Engineer: The target is a thioredoxin family protein from an unclassified Flavobacterium, possibly just one domain: MAWSLFKSADEPANNIASFWIPLTASVQLNELLSASKEGFVLVFKHSTRCGISKNALKYFEKELDEVAQNNCYYLDLLNYRPVSNDIAQQWEVEHQSPQLIVLKDGKVLFSASHEQIDAKVVNRLYQI

The starting binder is a nanobody, numbered sequentially along its chain: QVQLQESGGGLVQAGGSLRLSCAASGIISNIIFMAWYRQTPGKQRERIAIIYSGDITGYVDSVKGRFTISRDDAKNTMYLQMNSLIPEDTAVYYCNLLKLTSDGPEDFWGRGTQVTVSS

In silico complex, binder last:
């Protein structure tokens, strides 16, 4: 009998890069802040229903340098809206979609939304 | 479009202090970070201190605890307070600013200011 349907329910949205770490629970938010004390942490908030959001994600993935891909978190806004609400409250960042948030030293370094999302800014942070 | 001007360099006795200033003029919006670099003859420019938005800062080990970077956003000015100076701190100090422009990220540099620490 075919039980493979359970596996498809757990898969992330198709067509995203393999370097993304799923952000699916608010308990992870403290882990992200702690990880940001060792380097940069990226959070990309994305809505899978929105064509603008899909294009922003694709261009960001294409342009992001490999050195910057080690601590990148992906938040699916359709499935995990409460996590997004906790980010806005706890990190004091107004919600936007799509939105990139960069953390360093336990704080928000900057955020960008829509057409302001630019992987080249992140790449420059990793260059000395 | 953006111009940076350092000031506050000069000759100082070992153990002394200086405060460098970097005044930014022109269109200074969308700043990602500002930084101080230094360079001795024959060596590559070294980034020694960086400040991002808010109070987020970073330092190389050789200046940590002795140097403090800060910003005054109202004056569009960055500072480097340098304490407990040693002869090895002798260098040209450069101000750097990274901002996001319509063509992507762009660096701006000052002309530099000489700091000389005598024994």

Where do they meet?

Analyst: On the target, the site spans a strand carrying Lys107 and Leu109, a helix carrying Val121, Arg124 and Leu125, and nearby Phe40 and Lys104. The nanobody's CDR2 lies mainly along the strand, while CDR1 and CDR3 meet the helix. Every structure and outcome here is a model's prediction, with no experiment behind it.

Engineer: Each candidate is built on the incumbent, the best design so far, and compared with it. What about the binder's Tyr52 to Asn in CDR2, with Gly104 to Asn in CDR3?

Analyst: Computed binding goes down sharply. Tyr52 lies against the target's Phe40, Lys104, Leu109 and Leu125, while Gly104 only grazes its Asp118. The candidate has no reliable pose. A small amide may cover that largely hydrophobic patch poorly, but either substitution could be responsible.

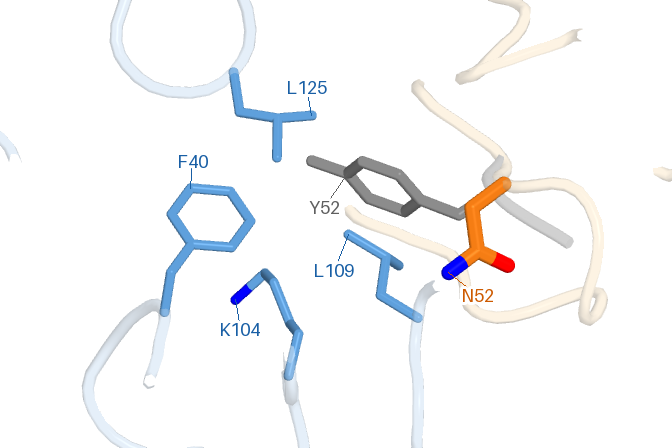
Tyr52 to Asn, laid onto the earlier pose near Phe40, Lys104, Leu109 and Leu125, with the old side chain gray, the new one orange and target residues blue. In every panel, a dashed line is a polar contact in that particular model; a bond that most other predictions lack is treated as absent in the text.

Engineer: Ile56 to Arg in CDR2, with Asn96 to Arg in CDR3?

Analyst: It is a much poorer predicted binder. Ile56 rests against the target's Lys104 and Lys107, and Asn96 brushes its Arg124. Both substitutions bring positive charge toward positive charge, so repulsion is plausible, though the model cannot place this candidate confidently.

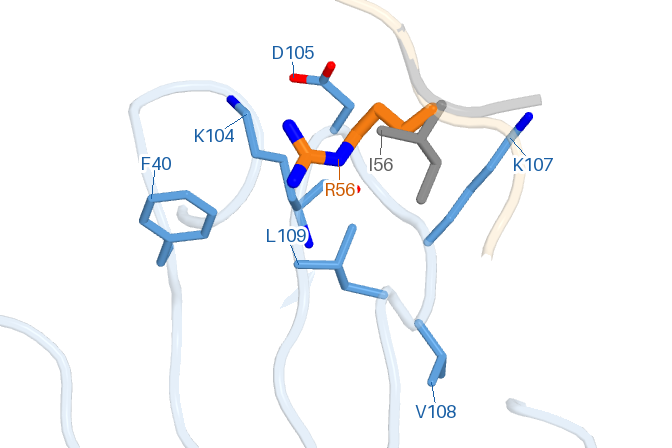
Ile56 to Arg, laid onto the earlier pose near the target's Lys104, Asp105 and Lys107.

Engineer: Tyr52 to Arg alone?

Analyst: Predicted affinity decreases steeply, and no dependable pose emerges. Arginine probably suits neither the target's greasy Phe40, Leu109 and Leu125 nor the charge on its Lys104.

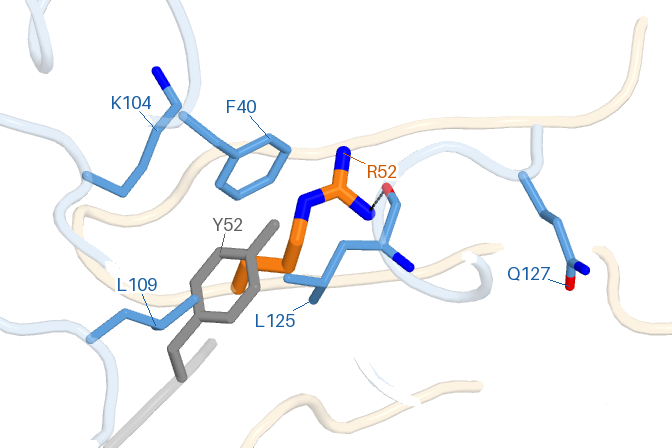
Tyr52 to Arg, with the target's Phe40, Lys104, Leu109 and Leu125.

Engineer: And Tyr52 to Asp?

Analyst: It ranks lower, again with an uncertain pose. A negative charge might complement the target's Lys104, but aspartate is short and costly to strip of water, which likely matters more among the hydrophobic residues tyrosine covers.

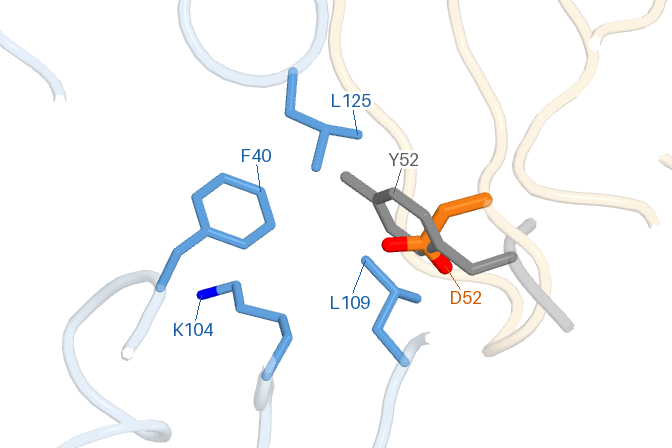
Tyr52 to Asp, with the target's Phe40, Lys104, Leu109 and Leu125.

Engineer: What does Asp107 to Tyr do in CDR3?

Analyst: The candidate is far less likely to bind, by the model. The binder's Asp107 forms a salt bridge with the target's Arg124, which a neutral ring cannot reproduce. No trustworthy pose remains, and either the missing charge or the added bulk could explain that.

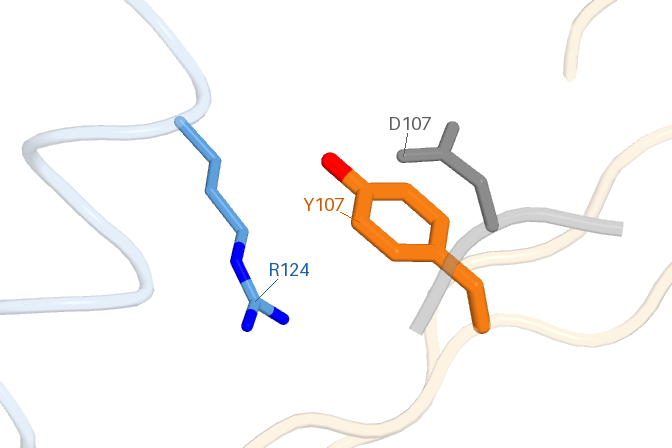
Asp107 to Tyr, with the target's Arg124.

Engineer: Gly54 to Phe in CDR2, together with Gly104 to Arg?

Analyst: Computed binding goes up, making this the incumbent. Gly54 has no stable contact, whereas Phe54 lies against the target's Lys107, whose long carbon chain can support a ring. The binder's Arg104 only skims Glu115, as the glycine did Asp118.

Elsewhere, the binder's framework Arg47 trades a close approach to Arg124's like charge for a hydrogen bond to its backbone. The binder's Val60 reaches Ile128 and its Leu100 reaches Ala112, while its Leu98 leaves Arg124 and its Pro105 leaves Lys120. Neither substitution can be credited alone.

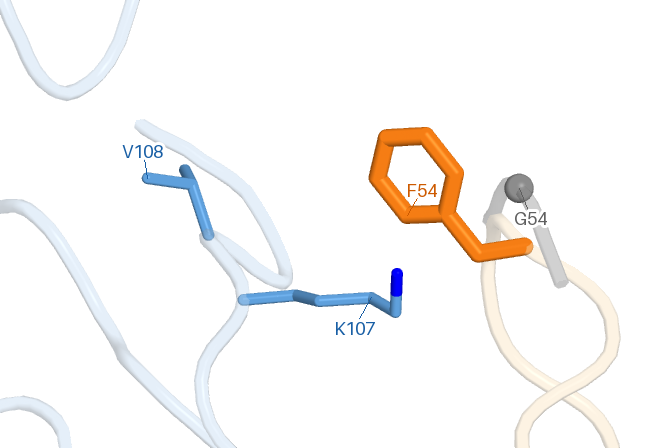
Gly54 to Phe, with the target's Lys107 and Val108.

Engineer: Leu100 to Glu, in CDR3?

Analyst: Predicted affinity decreases. In the incumbent, Leu100 nestles against the target's Ala112 and Gln116. Neither offers glutamate a countercharge, which may be why the candidate finds no convincing pose.

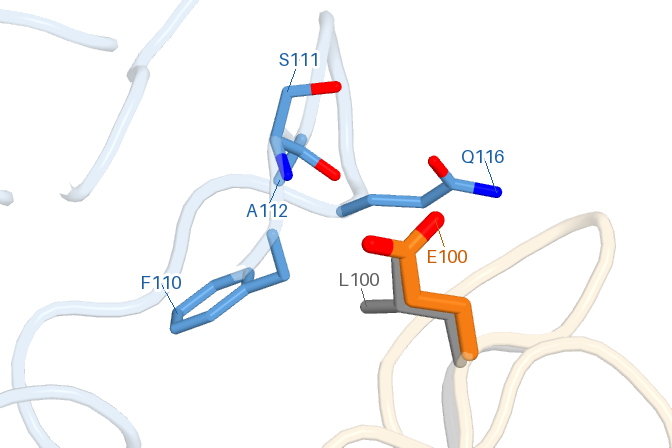
Leu100 to Glu, with the target's Phe110, Ser111, Ala112 and Gln116.

Engineer: How does Tyr52 to Glu fare?

Analyst: It is a poorer predicted binder. Tyr52 now touches the target's Phe40, Leu109 and Leu125; glutamate keeps Phe40 and Leu109 but loses Leu125. Its carbon stem seems to supply some packing, while its charged tip is ill suited to the patch.

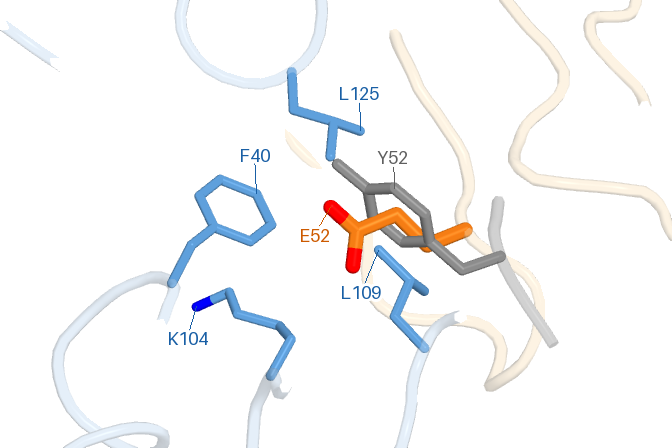
Tyr52 to Glu, with the target's Phe40, Lys104, Leu109 and Leu125.

Engineer: Thr101 to Arg with Asp107 to Gly, both in CDR3?

Analyst: This ranks far lower. Thr101 makes a backbone hydrogen bond to the target's Gln116, and Asp107 pairs with Arg124. The candidate's placement is unresolved. Glycine cannot form the salt bridge, a likely cost, but the arginine may contribute too.

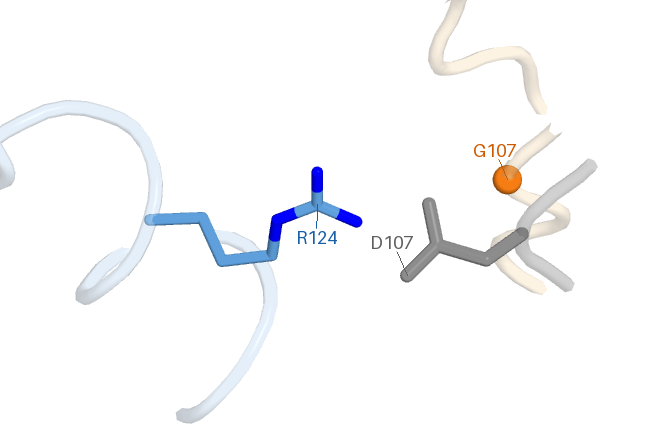
Asp107 to Gly, with the target's Arg124.

Engineer: Tyr52 to Trp with Asn96 to Gln?

Analyst: Computed binding goes down a long way, with no reliable pose. Tryptophan may be too bulky for tyrosine's place among the target's Phe40, Leu109 and Leu125. The incumbent's Asn96 also hydrogen bonds to Arg124, and the longer glutamine could upset that geometry. The effects cannot be separated.

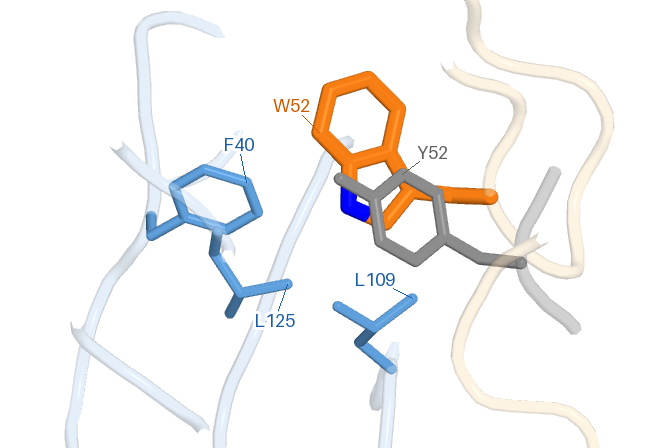
Tyr52 to Trp, with the target's Phe40, Leu109 and Leu125.

Engineer: Asp107 to Asn?

Analyst: By the model, it is much less likely to bind, and its pose is uncertain. Asparagine keeps nearly the same shape without the charge. Together with the tyrosine result, that suggests the salt bridge to the target's Arg124 is what matters here.

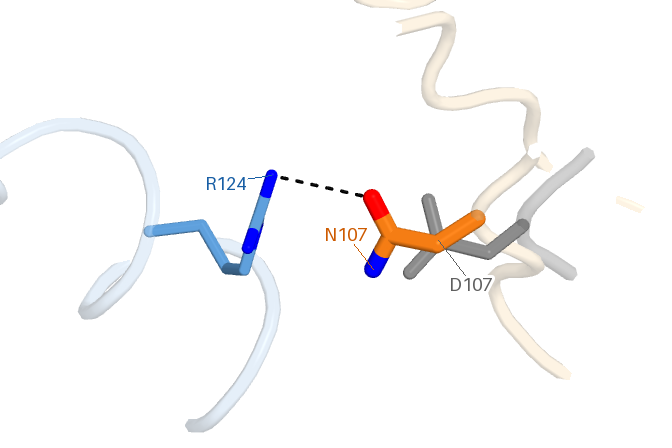
Asp107 to Asn, with the target's Arg124.

Engineer: Lys99 to Met, in CDR3?

Analyst: Predicted affinity is about unchanged, so the incumbent stays. Neither side chain keeps steady contact with the target, which fits a position with little say in the interface.

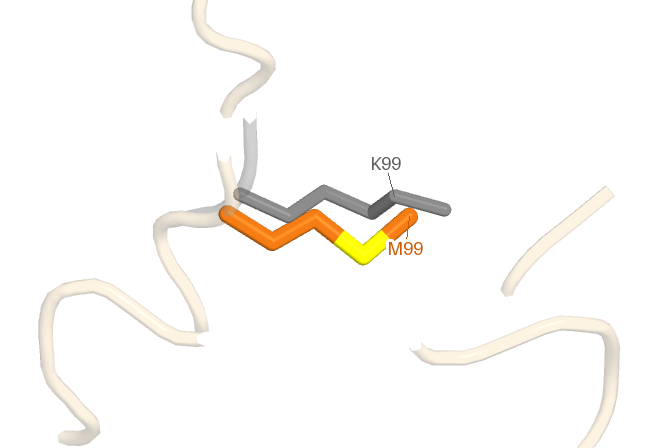
Lys99 to Met, with no target residue near enough to draw.

Engineer: Ile32 to Val, in CDR1?

Analyst: It is a better predicted binder and becomes the incumbent. Ile32 touches the target's Phe110 and Val121, while the shorter valine keeps only Phe110. Contact with the target's Ile128 passes from the binder's Val60 to its Ile50. The nanobody may settle a little differently, but these contacts do not clearly explain the gain.

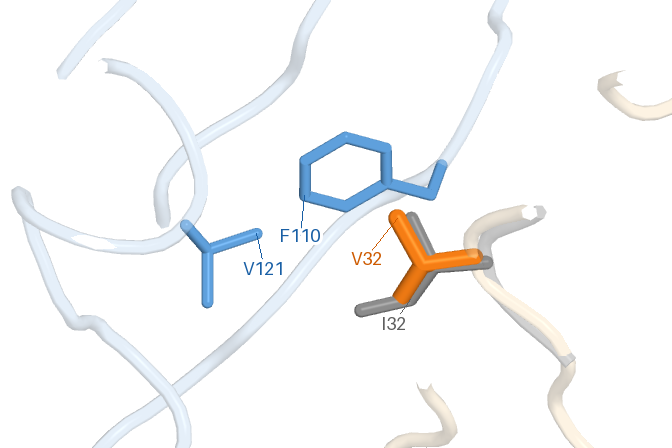
Ile32 to Val, with the target's Phe110 and Val121.

Engineer: Ser53 to Gly in CDR2, with Leu98 to Asn in CDR3?

Analyst: Predicted affinity decreases greatly. Ser53 hydrogen bonds to the backbone of the target's Leu109, and Leu98 now leans on Val121. Glycine has no hydroxyl, and asparagine is a polar partner for valine, so either could account for the lack of a credible pose.

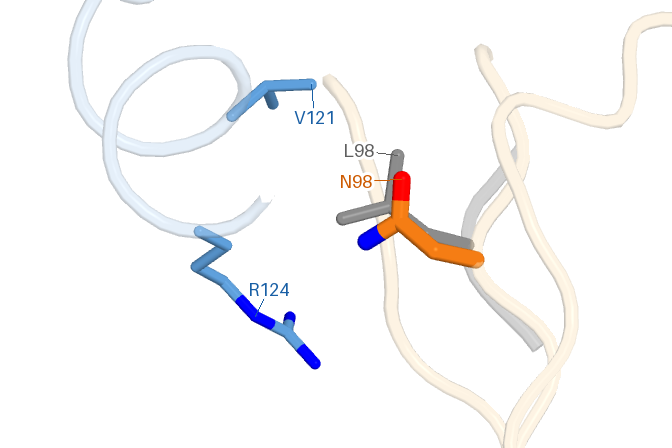
Leu98 to Asn, with the target's Val121 and Arg124.

Engineer: Tyr52 to Leu?

Analyst: This ranks far higher and takes over as the incumbent. Leucine meets the same target residues as tyrosine: Phe40, Leu109 and Leu125. The binder's Arg47 even loses a hydrogen bond to the Leu125 backbone. The contacts alone do not explain the gain, but a compact, branched, wholly nonpolar side chain plausibly fits better than a large ring or a polar group.

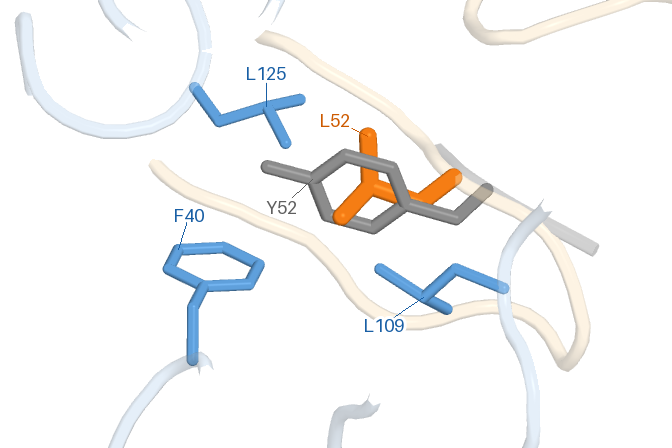
Tyr52 to Leu, with the target's Phe40, Leu109 and Leu125.

Engineer: Phe33 to Trp, in CDR1?

Analyst: Computed binding stays about level, and Phe33 is kept. Tryptophan retains phenylalanine's contacts with the target's Arg124 and Leu125 and adds Val121. The binder's Ser53 gains packing against Leu109, but its Asn96 loses the hydrogen bond to Arg124. These changes may cancel out.

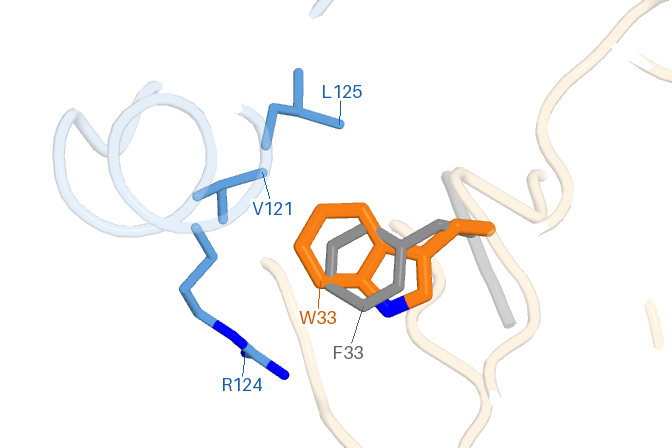
Phe33 to Trp, with the target's Val121, Arg124 and Leu125.

Engineer: Leu52 to Phe with Phe54 to Leu?

Analyst: The swap makes a far poorer predicted binder. Phe52 keeps the target's Leu109 and Leu125 but loses Phe40, and Leu54 no longer holds Lys107. The binder's Ile56 shifts from the target's Lys104 to Leu109, and its Arg47 regains the bond to the Leu125 backbone. Overall composition is identical, so the placement of each shape appears important, though neither substitution is isolated.

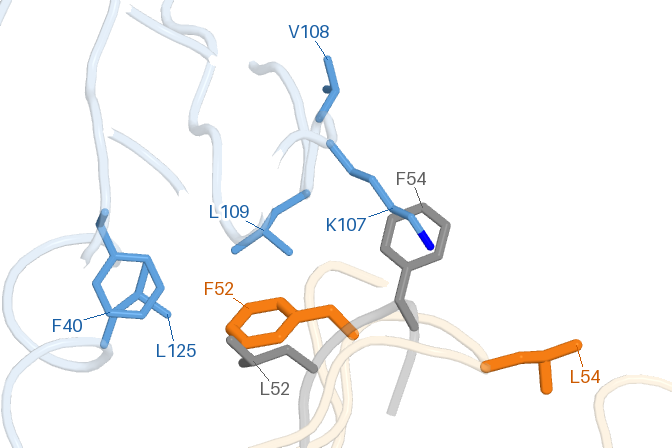
Leu52 to Phe and Phe54 to Leu, with the target's Phe40, Lys107, Leu109 and Leu125.

Engineer: Tyr59 to Asp, in CDR2?

Analyst: It is less likely to bind, by the model. Both side chains merely brush the target's Ile128, but the binder's Leu52 loses contact with Leu125. The effect may be indirect, with Tyr59 helping to hold CDR2 in position.

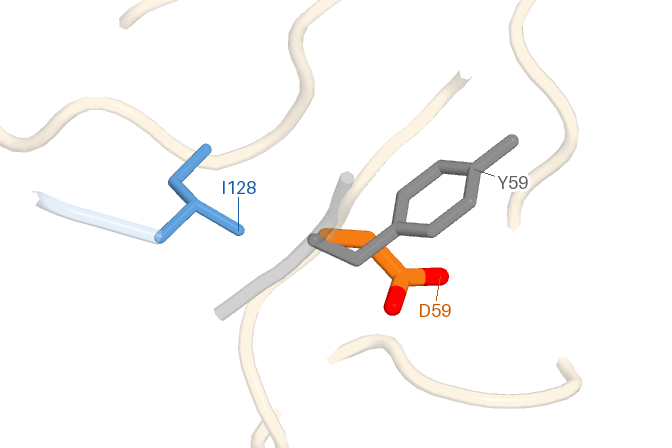
Tyr59 to Asp, with the target's Ile128.

Engineer: Which design comes out best overall?

Analyst: The one carrying Ile32 to Val, Tyr52 to Leu, Gly54 to Phe and Gly104 to Arg. It ranks far higher than the start, and its predicted interface is confident. Its sequence is: QVQLQESGGGLVQAGGSLRLSCAASGIISNIVFMAWYRQTPGKQRERIAIILSFDITGYVDSVKGRFTISRDDAKNTMYLQMNSLIPEDTAVYYCNLLKLTSDRPEDFWGRGTQVTVSS

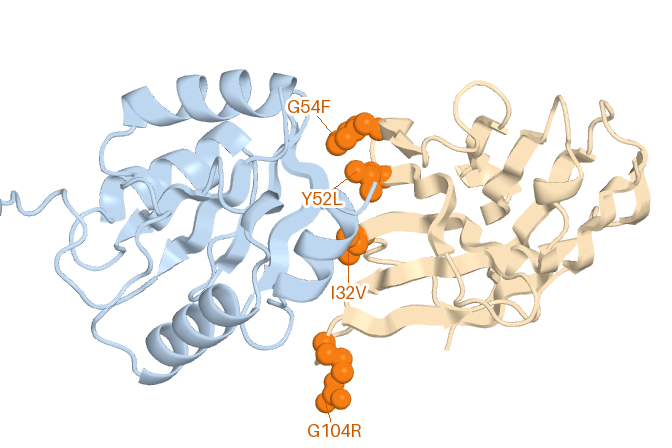
The final complex, with the target pale blue, the binder pale orange and side chains that differ from the start as orange spheres.

Engineer: So what does this target want from a binder?

Analyst: The predictions favor well-fitted hydrophobic packing alongside a salt bridge. The clearest preferences are leucine at binder position 52, against the target's Phe40, Leu109 and Leu125, and aspartate at 107, paired with Arg124. They also favor valine over isoleucine at 32, beside Phe110, and leucine over glutamate at 100, beside Ala112 and Gln116. Either phenylalanine or tryptophan serves at 33, and Tyr59 is worth keeping.

Support for other binder residues comes only from paired substitutions: Phe54 against the target's Lys107, Ile56 against its Lys104, Leu98 against Val121, and Asn96 hydrogen bonding to Arg124. Ser53, Thr101 and Arg104 likewise have no separate test.

The predictions argue against charged, polar or bulky aromatic side chains at binder position 52, and against removing the negative charge at 107. More tentatively, they disfavor arginine at 56 and 96, where it would face the target's own positive charges.